# Substitutions in a nanobody against a Novosphingobium integrase DNA-binding domain-containing protein

The target is an integrase DNA-binding domain-containing protein from Novosphingobium: MPLKELEVKYAPRRQRPYKLSDGGGLHVLVQPNGSKLWRLKYRFNGKEKLLSFGKYPDVTLATARAKRGEAKALLADGVDPAALRQAEQKEPSVGFGDCLTGSTMPFRRHDR

The starting nanobody, numbered sequentially along its chain: EVQLVESGGGLVQAGGSLRLSCVASGITISNKYMAWYRQPPGNERDWVATIGKKSKVYADSVKGRFTVSRDNAKNTLYLQMNSLEPEDTATYYCWDLLSRIWGQGTLVTVSS

Computed backbone of the complex, before any changes:
């Protein structure tokens, strides 16, 4: 059964970690300290694998579902989503280059 | 230089249909992971659909009403939108998953 936003928001702490499933392998892991982690459970080449999408509420239910959708398209084509992780590792900086360290990402200015 | 140019937006009555186009230049879109996103007025950009090599995945809010497709000969991505609702009012963007390039967007307004 798909999750509702309020179920994630108000999920209680327990003494042991537990999961709330959104279907399609997406779940939120609720830890005893109250942290809530989005994860995708999937199978690739006969192995069960787990991909982290980040923490609620920094990653919303809508964003977690978007990440699942992109992962499902890759899996349907035989591509492991772990090889092509997107927003979690390379968050786009709109008009803002790399921070003070400079130049590992060239600044792009095609939409001023 | 890679460019994505969306078109086909406009004003449409509720229940109507509209087809959006995204013409790519500087890349070939065949076999690439492409997506449609939308940004309702005053809100964050939401995922709509992703097309891979042979897969298509949709957000629950548009499933059954929207169809993503591509024409490799024209290097063009399409979004067919049927049974439009006022809640579909947004600027629609295409997105190349790997190059991480956005188009400029095309506005769709659905009046009741």
């Amino acid at each position: 059964m798909p999750l509702k936003e309020l179920e994630v928001k108000y999920a209680p702490r327990r003494q042991r970690p537990y999961k709330l499933s959104d279907g399609g392998g997406l779940h939120v892991l609720v830890q005893p300290n109250g942290s809530k982690l989005w994860r995708l459970k999937y199978r690739f080449n006969g192995k069960e694998k787990l991909l982290s999408f980040g923490k609620y509420p920094d990653v919303t239910l809508a964003t977690a579902r978007a990440k699942r959708g992109e992962a499902k398209a890759l899996l349907a084509d035989g591509v492991d989503p772990a090889a092509l992780r997107q927003a979690e590792q390379k968050e786009p900086s709109v008009g803002f280059g790399d921070c003070l360290t400079g130049s590992t990402m060239p600044f792009r200015r095609h939409d001023r | 230089e890679v460019q994505l140019v969306e078109s086909g937006g406009g004003l449409v009555q509720a229940g109507g249909s509209l087809r959006l186009s995204c013409v790519a230049s500087g890349i070939t879109i065949s076999n690439k992971y492409m997506a449609w996103y939308r940004q309702p007025p005053g809100n964050e950009r939401d995922w709509v659909a992703t097309i891979g090599k042979k897969s298509k995945v949709y957000a629950d809010s548009v499933k059954g009403r929207f169809t993503v497709s591509r024409d490799n000969a024209k290097n063009t991505l399409y979004l067919q939108m049927n049974s439009l609702e006022p809640e579909d009012t947004a600027t629609y963007y295409c997105w190349d998953l790997l190059s991480r390039i956005w188009g400029q967007g095309t506005l769709v307004t659905v009046s009741s």

All structures and outcomes here are computed predictions, and none has been confirmed by experiment.

Trial 1. Y33H and L98N change two binder loops together. In CDR1, Y33 rests against target A73, L74 and D77 and hydrogen bonds to D77, while L98 in CDR3 touches target L84. The variant is expected to be a weaker binder, so the starting sequence remains the working design. Its placement on the target is too uncertain to show new contacts. Both replacements offer less nonpolar surface, which may cost packing, but their effects cannot be separated.

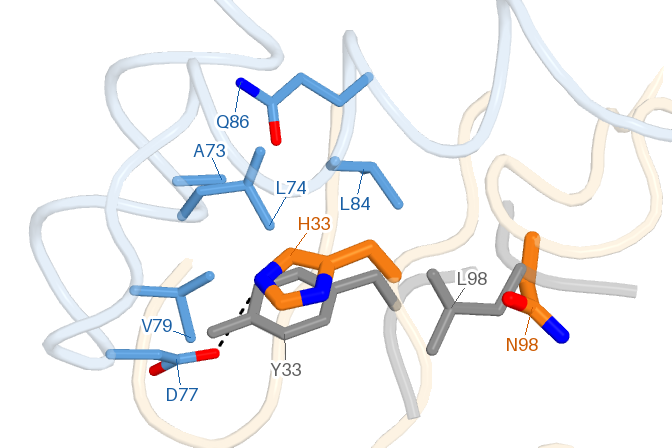
Y33H and L98N are shown with target A73, L74, D77 and L84, with old side chains in gray, new ones in orange and target residues in blue. Only one of the repeated predictions is pictured each time, with dashes for its possible hydrogen bonds; the discussion ignores those that don't recur across predictions.

Trial 2. K53I and K54G replace neighboring CDR2 lysines, each of which hydrogen bonds to target D77 through its backbone. Predicted affinity decreases, and both lysines stay. No reliable bound arrangement emerges. Backbone bonds do not in principle require lysine, so the cost may come from removing positive charge near an aspartate, or from glycine loosening the loop.

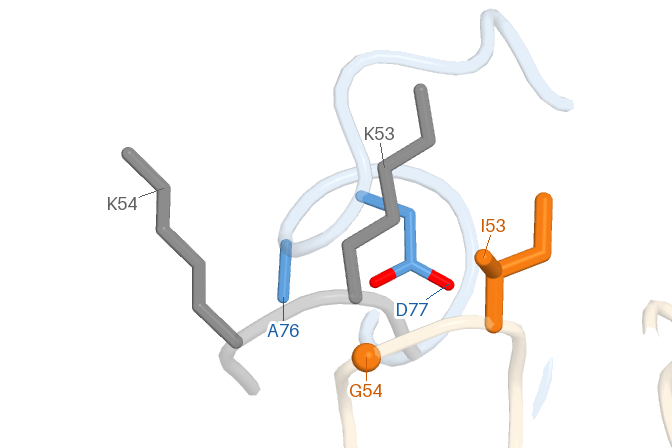
K53I and K54G are shown with target A76 and D77.

Trial 3. Y33R is paired with K53I. The binder's tyrosine covers target A73, L74 and D77 and hydrogen bonds to the last, which also bonds to the backbone of binder K53. The pair underperforms in silico and is dropped. Where the new side chains settle is unclear. Arginine could in principle pair with the aspartate, but it may be a poor substitute for an aromatic ring lying on alanine and leucine. K53I could also be responsible.

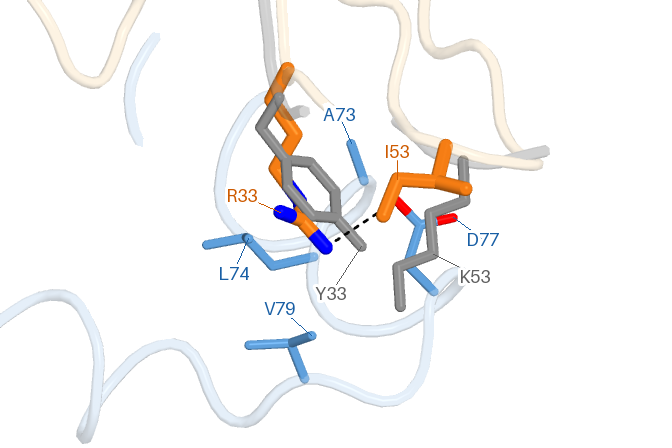
Y33R and K53I appear alongside target A73, L74, D77 and V79.

Trial 4. R100W alters a CDR3 arginine that has no consistent contact with the target. The substitution is predicted to destabilize the complex, and the working design keeps R100. The tryptophan variant cannot be placed with confidence, so contacts do not explain the result. Lost positive charge or an altered loop shape are possible causes.

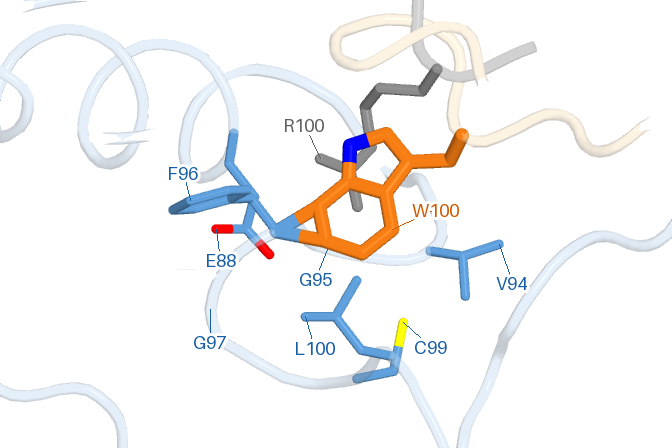
R100W is drawn with target residues including E88, V94, F96 and L100.

Trial 5. V57I and L98D change two of the binder's nonpolar contacts: V57 in CDR2 lies against target K72 and A73, and L98 against target L84. Predicted affinity decreases, so neither is carried forward. The new interface is unresolved. Isoleucine might crowd the target helix, and aspartate is an unlikely partner for leucine, but the trial isolates neither effect.

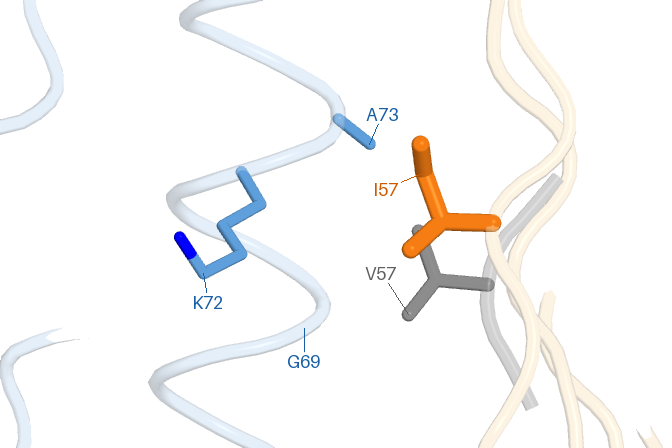
V57I is shown with target G69, K72 and A73.

Trial 6. K53R in CDR2 comes with S99R in CDR3. The backbone of binder K53 bonds to target D77, whereas S99 has no regular partner on the target. This variant outperforms the starting sequence in silico and becomes the working design. R53 keeps the backbone bond, and R99 makes no lasting contact either. The binder shifts, bringing its framework residue E44 against target A62. Since neither arginine adds a direct contact, the benefit may be indirect, through positioning or added positive charge, and it cannot be assigned to one substitution.

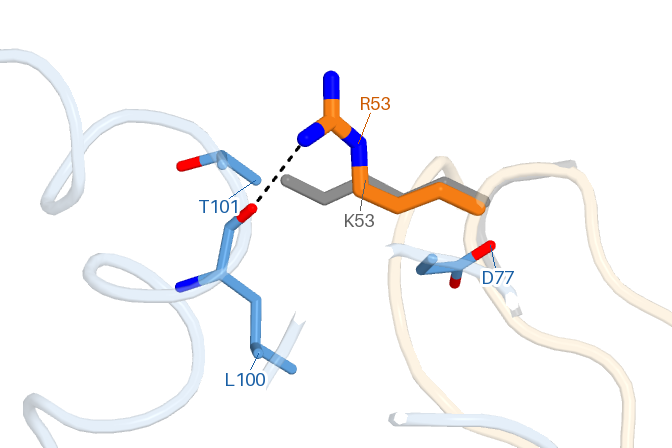
K53R is shown with target D77, L100 and T101.

Trial 7. K54R makes the same lysine-to-arginine exchange at the next binder position, whose backbone also bonds to target D77. The result is expected to be a weaker binder than the working design, and K54 is retained. R54 preserves both the charge and the backbone bond, although the binder moves on the target. These contacts leave the loss unexplained; perhaps the broader guanidinium group fits this part of the loop less well.

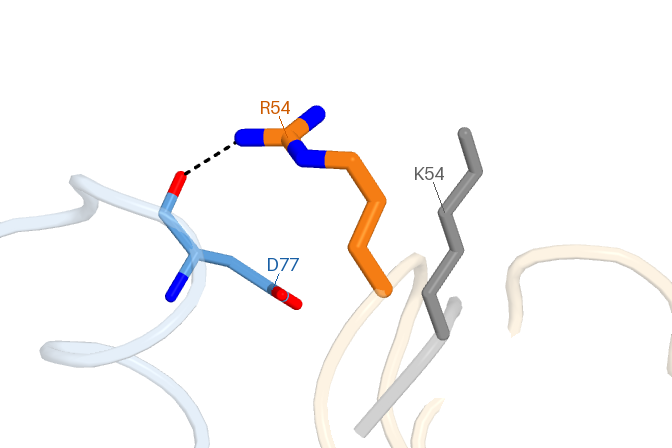
K54R is drawn with target D77.

Trial 8. L98I and R100Y both fall in CDR3. In the working design, L98 touches target L84, and R100 now lies against target E88 and forms a salt bridge with it. Together the substitutions are predicted to destabilize the complex, and they are set aside. The modelled geometry is too doubtful to interpret. Tyrosine cannot supply the charge for a salt bridge, which is one plausible cost, and isoleucine branches closer to the backbone than leucine and may pack differently.

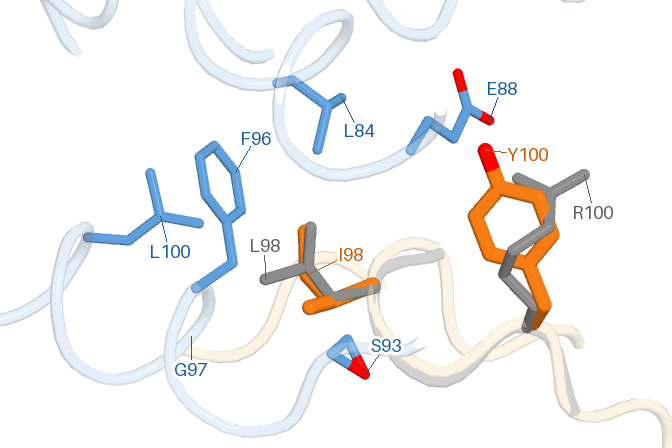
L98I and R100Y appear with target L84, E88, F96 and L100.

Trial 9. R53I and K54G replace the two basic CDR2 residues whose backbones bond to target D77. The variant underperforms in silico, leaving the working design unchanged. The binder repositions, yet both I53 and G54 still make their backbone bonds. This suggests that those bonds are only part of what the loop contributes. As in trial 2, side-chain charge or loop stiffness may matter too.

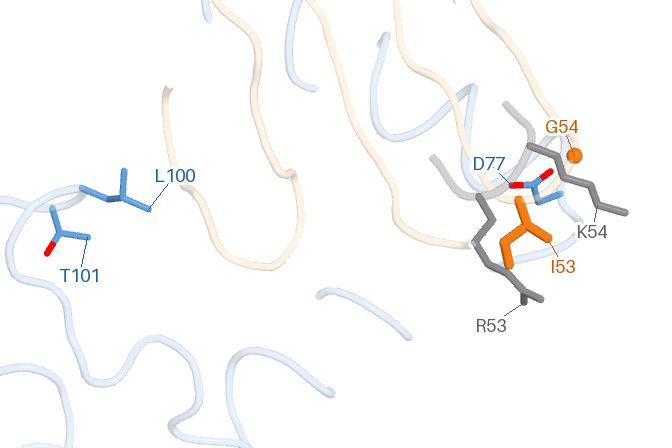
R53I and K54G are shown with target D77, L100 and T101.

Trial 10. N31D changes a CDR1 residue with no persistent target contact, and L98V shortens the CDR3 side chain that meets target L84. Predicted affinity decreases, and the pair is discarded. In the shifted complex, neither D31 nor V98 holds a contact with the target. Valine is probably too short to keep the leucine's packing, although the added negative charge at binder position 31 may contribute as well.

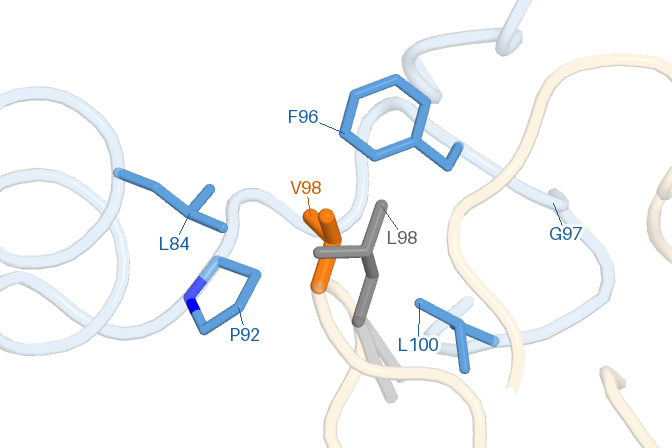
L98V is drawn with target L84, P92, F96 and L100.

Trial 11. S55A is combined with R100H. In the working design, S55 of CDR2 hydrogen bonds to the backbone of target A73 and uses both its side chain and its backbone to bond to target D77. Binder R100 forms the salt bridge with target E88. The variant is expected to be a much weaker binder and is not kept. It finds no well-defined position on the target. Alanine lacks the serine hydroxyl and histidine is mostly uncharged at neutral pH, so the large loss may reflect removing polar anchors from two loops at once.

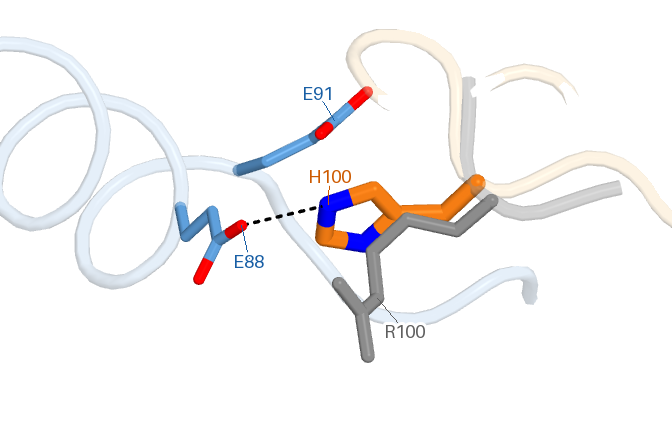
R100H is shown with target E88 and E91.

Trial 12. Y33R and S55G change binder residues that share one stretch of target helix. Y33 covers target A73, L74 and D77, S55 bonds to the backbone of that alanine, and both hydrogen bond to the aspartate. Predicted affinity decreases sharply, so the working design stands. The new contacts cannot be read reliably. Losing the aromatic ring and the serine hydroxyl together probably undermines the hold on this helix, though the share due to each is unknown.

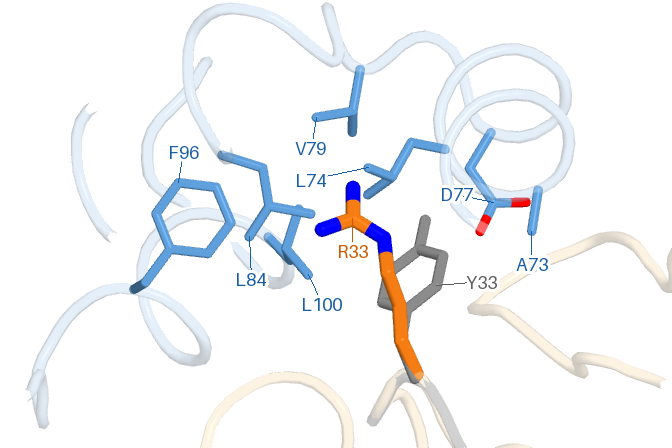
Y33R appears with target residues including A73, L74, D77 and V79.

Trial 13. Y33V and S55T place beta-branched residues at the same two binder positions, where tyrosine and serine engage target A73 and D77 and the ring also reaches target L74. The pair is predicted to destabilize the complex greatly, and neither substitution is adopted. No dependable binding geometry results. Valine has neither the reach nor the hydroxyl of tyrosine. Threonine does keep a hydroxyl, so it may be that this cannot make up for the missing ring, or that its extra methyl group interferes.

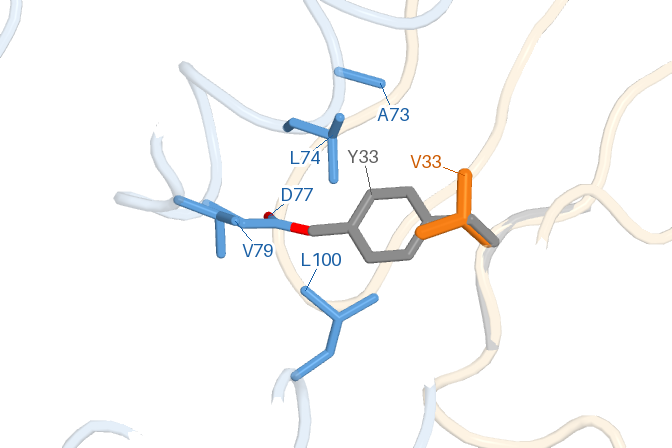
Y33V is shown with target A73, L74, D77 and V79.

Trial 14. L97R replaces a CDR3 leucine that lies against target E70 and L84. Predicted affinity increases, and the substitution joins K53R and S99R in the working design. R97 still touches both residues and adds salt bridges to target E70 and E88. As the binder shifts, its R53 gains a hydrogen bond to the backbone of target D77. Binder Y37 and W95 lose their hydrogen bonds to target E70, and binder L98 leaves target L84. Arginine seems to suit this site because its aliphatic stem preserves packing while its charged tip reaches the glutamates, apparently outweighing the lost contacts.

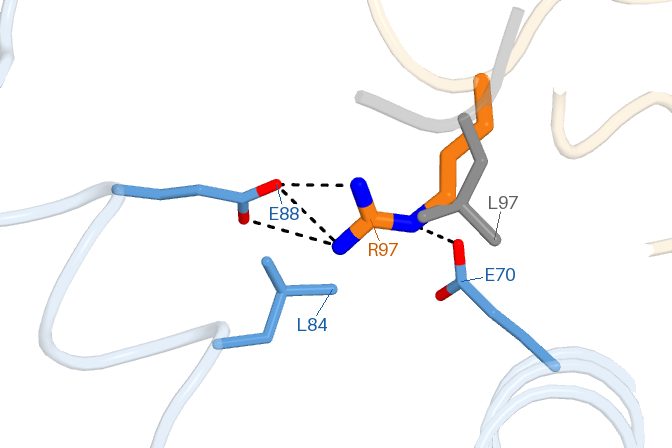
L97R is drawn with target E70, L84 and E88.

Trial 15. N31G in CDR1 and K56R in CDR2 alter binder residues that have no sustained contact with the target. They are predicted to stabilize the complex, and both enter the working design. The binder adjusts its position, but neither new residue gains a steady partner, so direct contacts do not account for the gain. An effect on loop conformation is possible from either substitution.

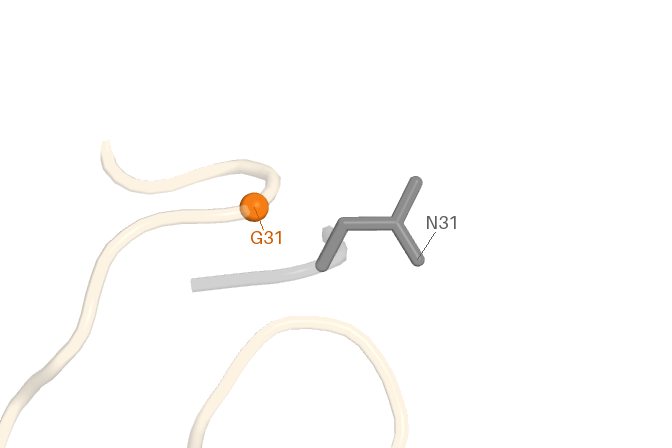
N31G is shown with no target residue near enough to be drawn.

Trial 16. Y33H is now made alone, at the CDR1 tyrosine that rests on target A73, L74 and D77 and hydrogen bonds to D77. It underperforms the working design in silico, and tyrosine stays. H33 keeps the hydrogen bond and still touches A73 and L74, but no longer packs against D77. With the accompanying shift, binder R53 loses its packing on D77 and its bond to that residue's backbone, and binder R97 loses its packing on target E70. The larger tyrosine ring therefore appears to help seat the binder in a way that a hydrogen bond alone does not.

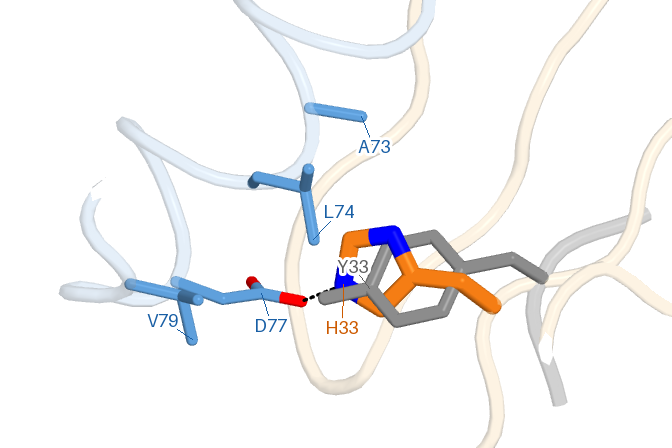
Y33H appears with target A73, L74, D77 and V79.

Trial 17. K54R is paired with L98F. Binder K54 bonds through its backbone to target D77, and binder L98 now rests against F96 in a target loop. The variant is expected to be a weaker binder, and neither substitution is kept. In the rearranged complex, R54 retains the backbone bond, F98 only grazes target V94, and binder W102 gains contact with target F107. Losing the leucine's fit against F96 may hurt, but K54R was unfavorable alone in trial 7, so phenylalanine need not be the cause.

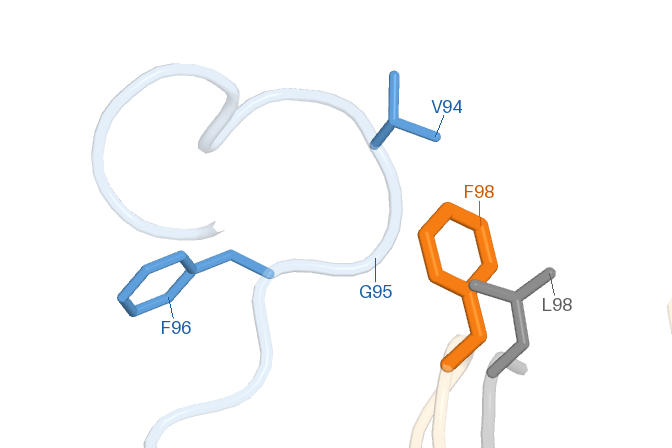
L98F is shown with target V94, G95 and F96.

The best design overall comes from trial 15 and carries N31G, K53R, K56R, L97R and S99R. It is expected to be a much stronger binder than the starting nanobody, and its interface is predicted with confidence.

Final sequence: EVQLVESGGGLVQAGGSLRLSCVASGITISGKYMAWYRQPPGNERDWVATIGRKSRVYADSVKGRFTVSRDNAKNTLYLQMNSLEPEDTATYYCWDRLRRIWGQGTLVTVSS

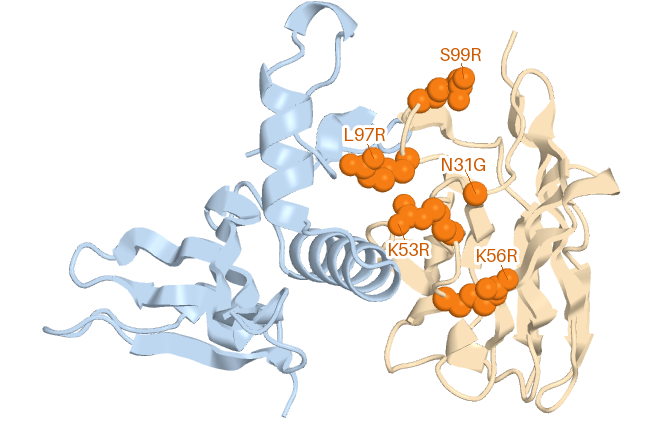
The whole final complex is shown with the target in pale blue, the binder in pale orange and the side chains that differ from the start as orange spheres.

The predictions favor a binder that covers the helical patch at target A73 and L74 while surrounding target D77 with hydrogen bonds. On the binder, this means tyrosine at 33 for both packing and bonding, and probably a small hydroxyl-bearing serine at 55, although that position is never changed alone. Arginine at 53 and lysine at 54 are the best pairing tried, with both backbones bonding to the aspartate. Binder T50 and V57 add packing along the helix, and framework Y37, E44 and W47 extend the interface over target T60, A62, A66 and G69.

In CDR3, the clearest predicted preference is for arginine at 97, where a long, positively charged side chain can pair with target E70 and E88. Leucine remains the choice at binder position 98, against target F96, though every alternative comes with a second substitution. Binder G31, R56 and R99 belong to favorable pairs but have no demonstrated individual role. The predictions argue against replacing binder Y33, against K54R and R100W, and against combinations that strip positive charge from positions 53 and 54 or replace S55 or R100.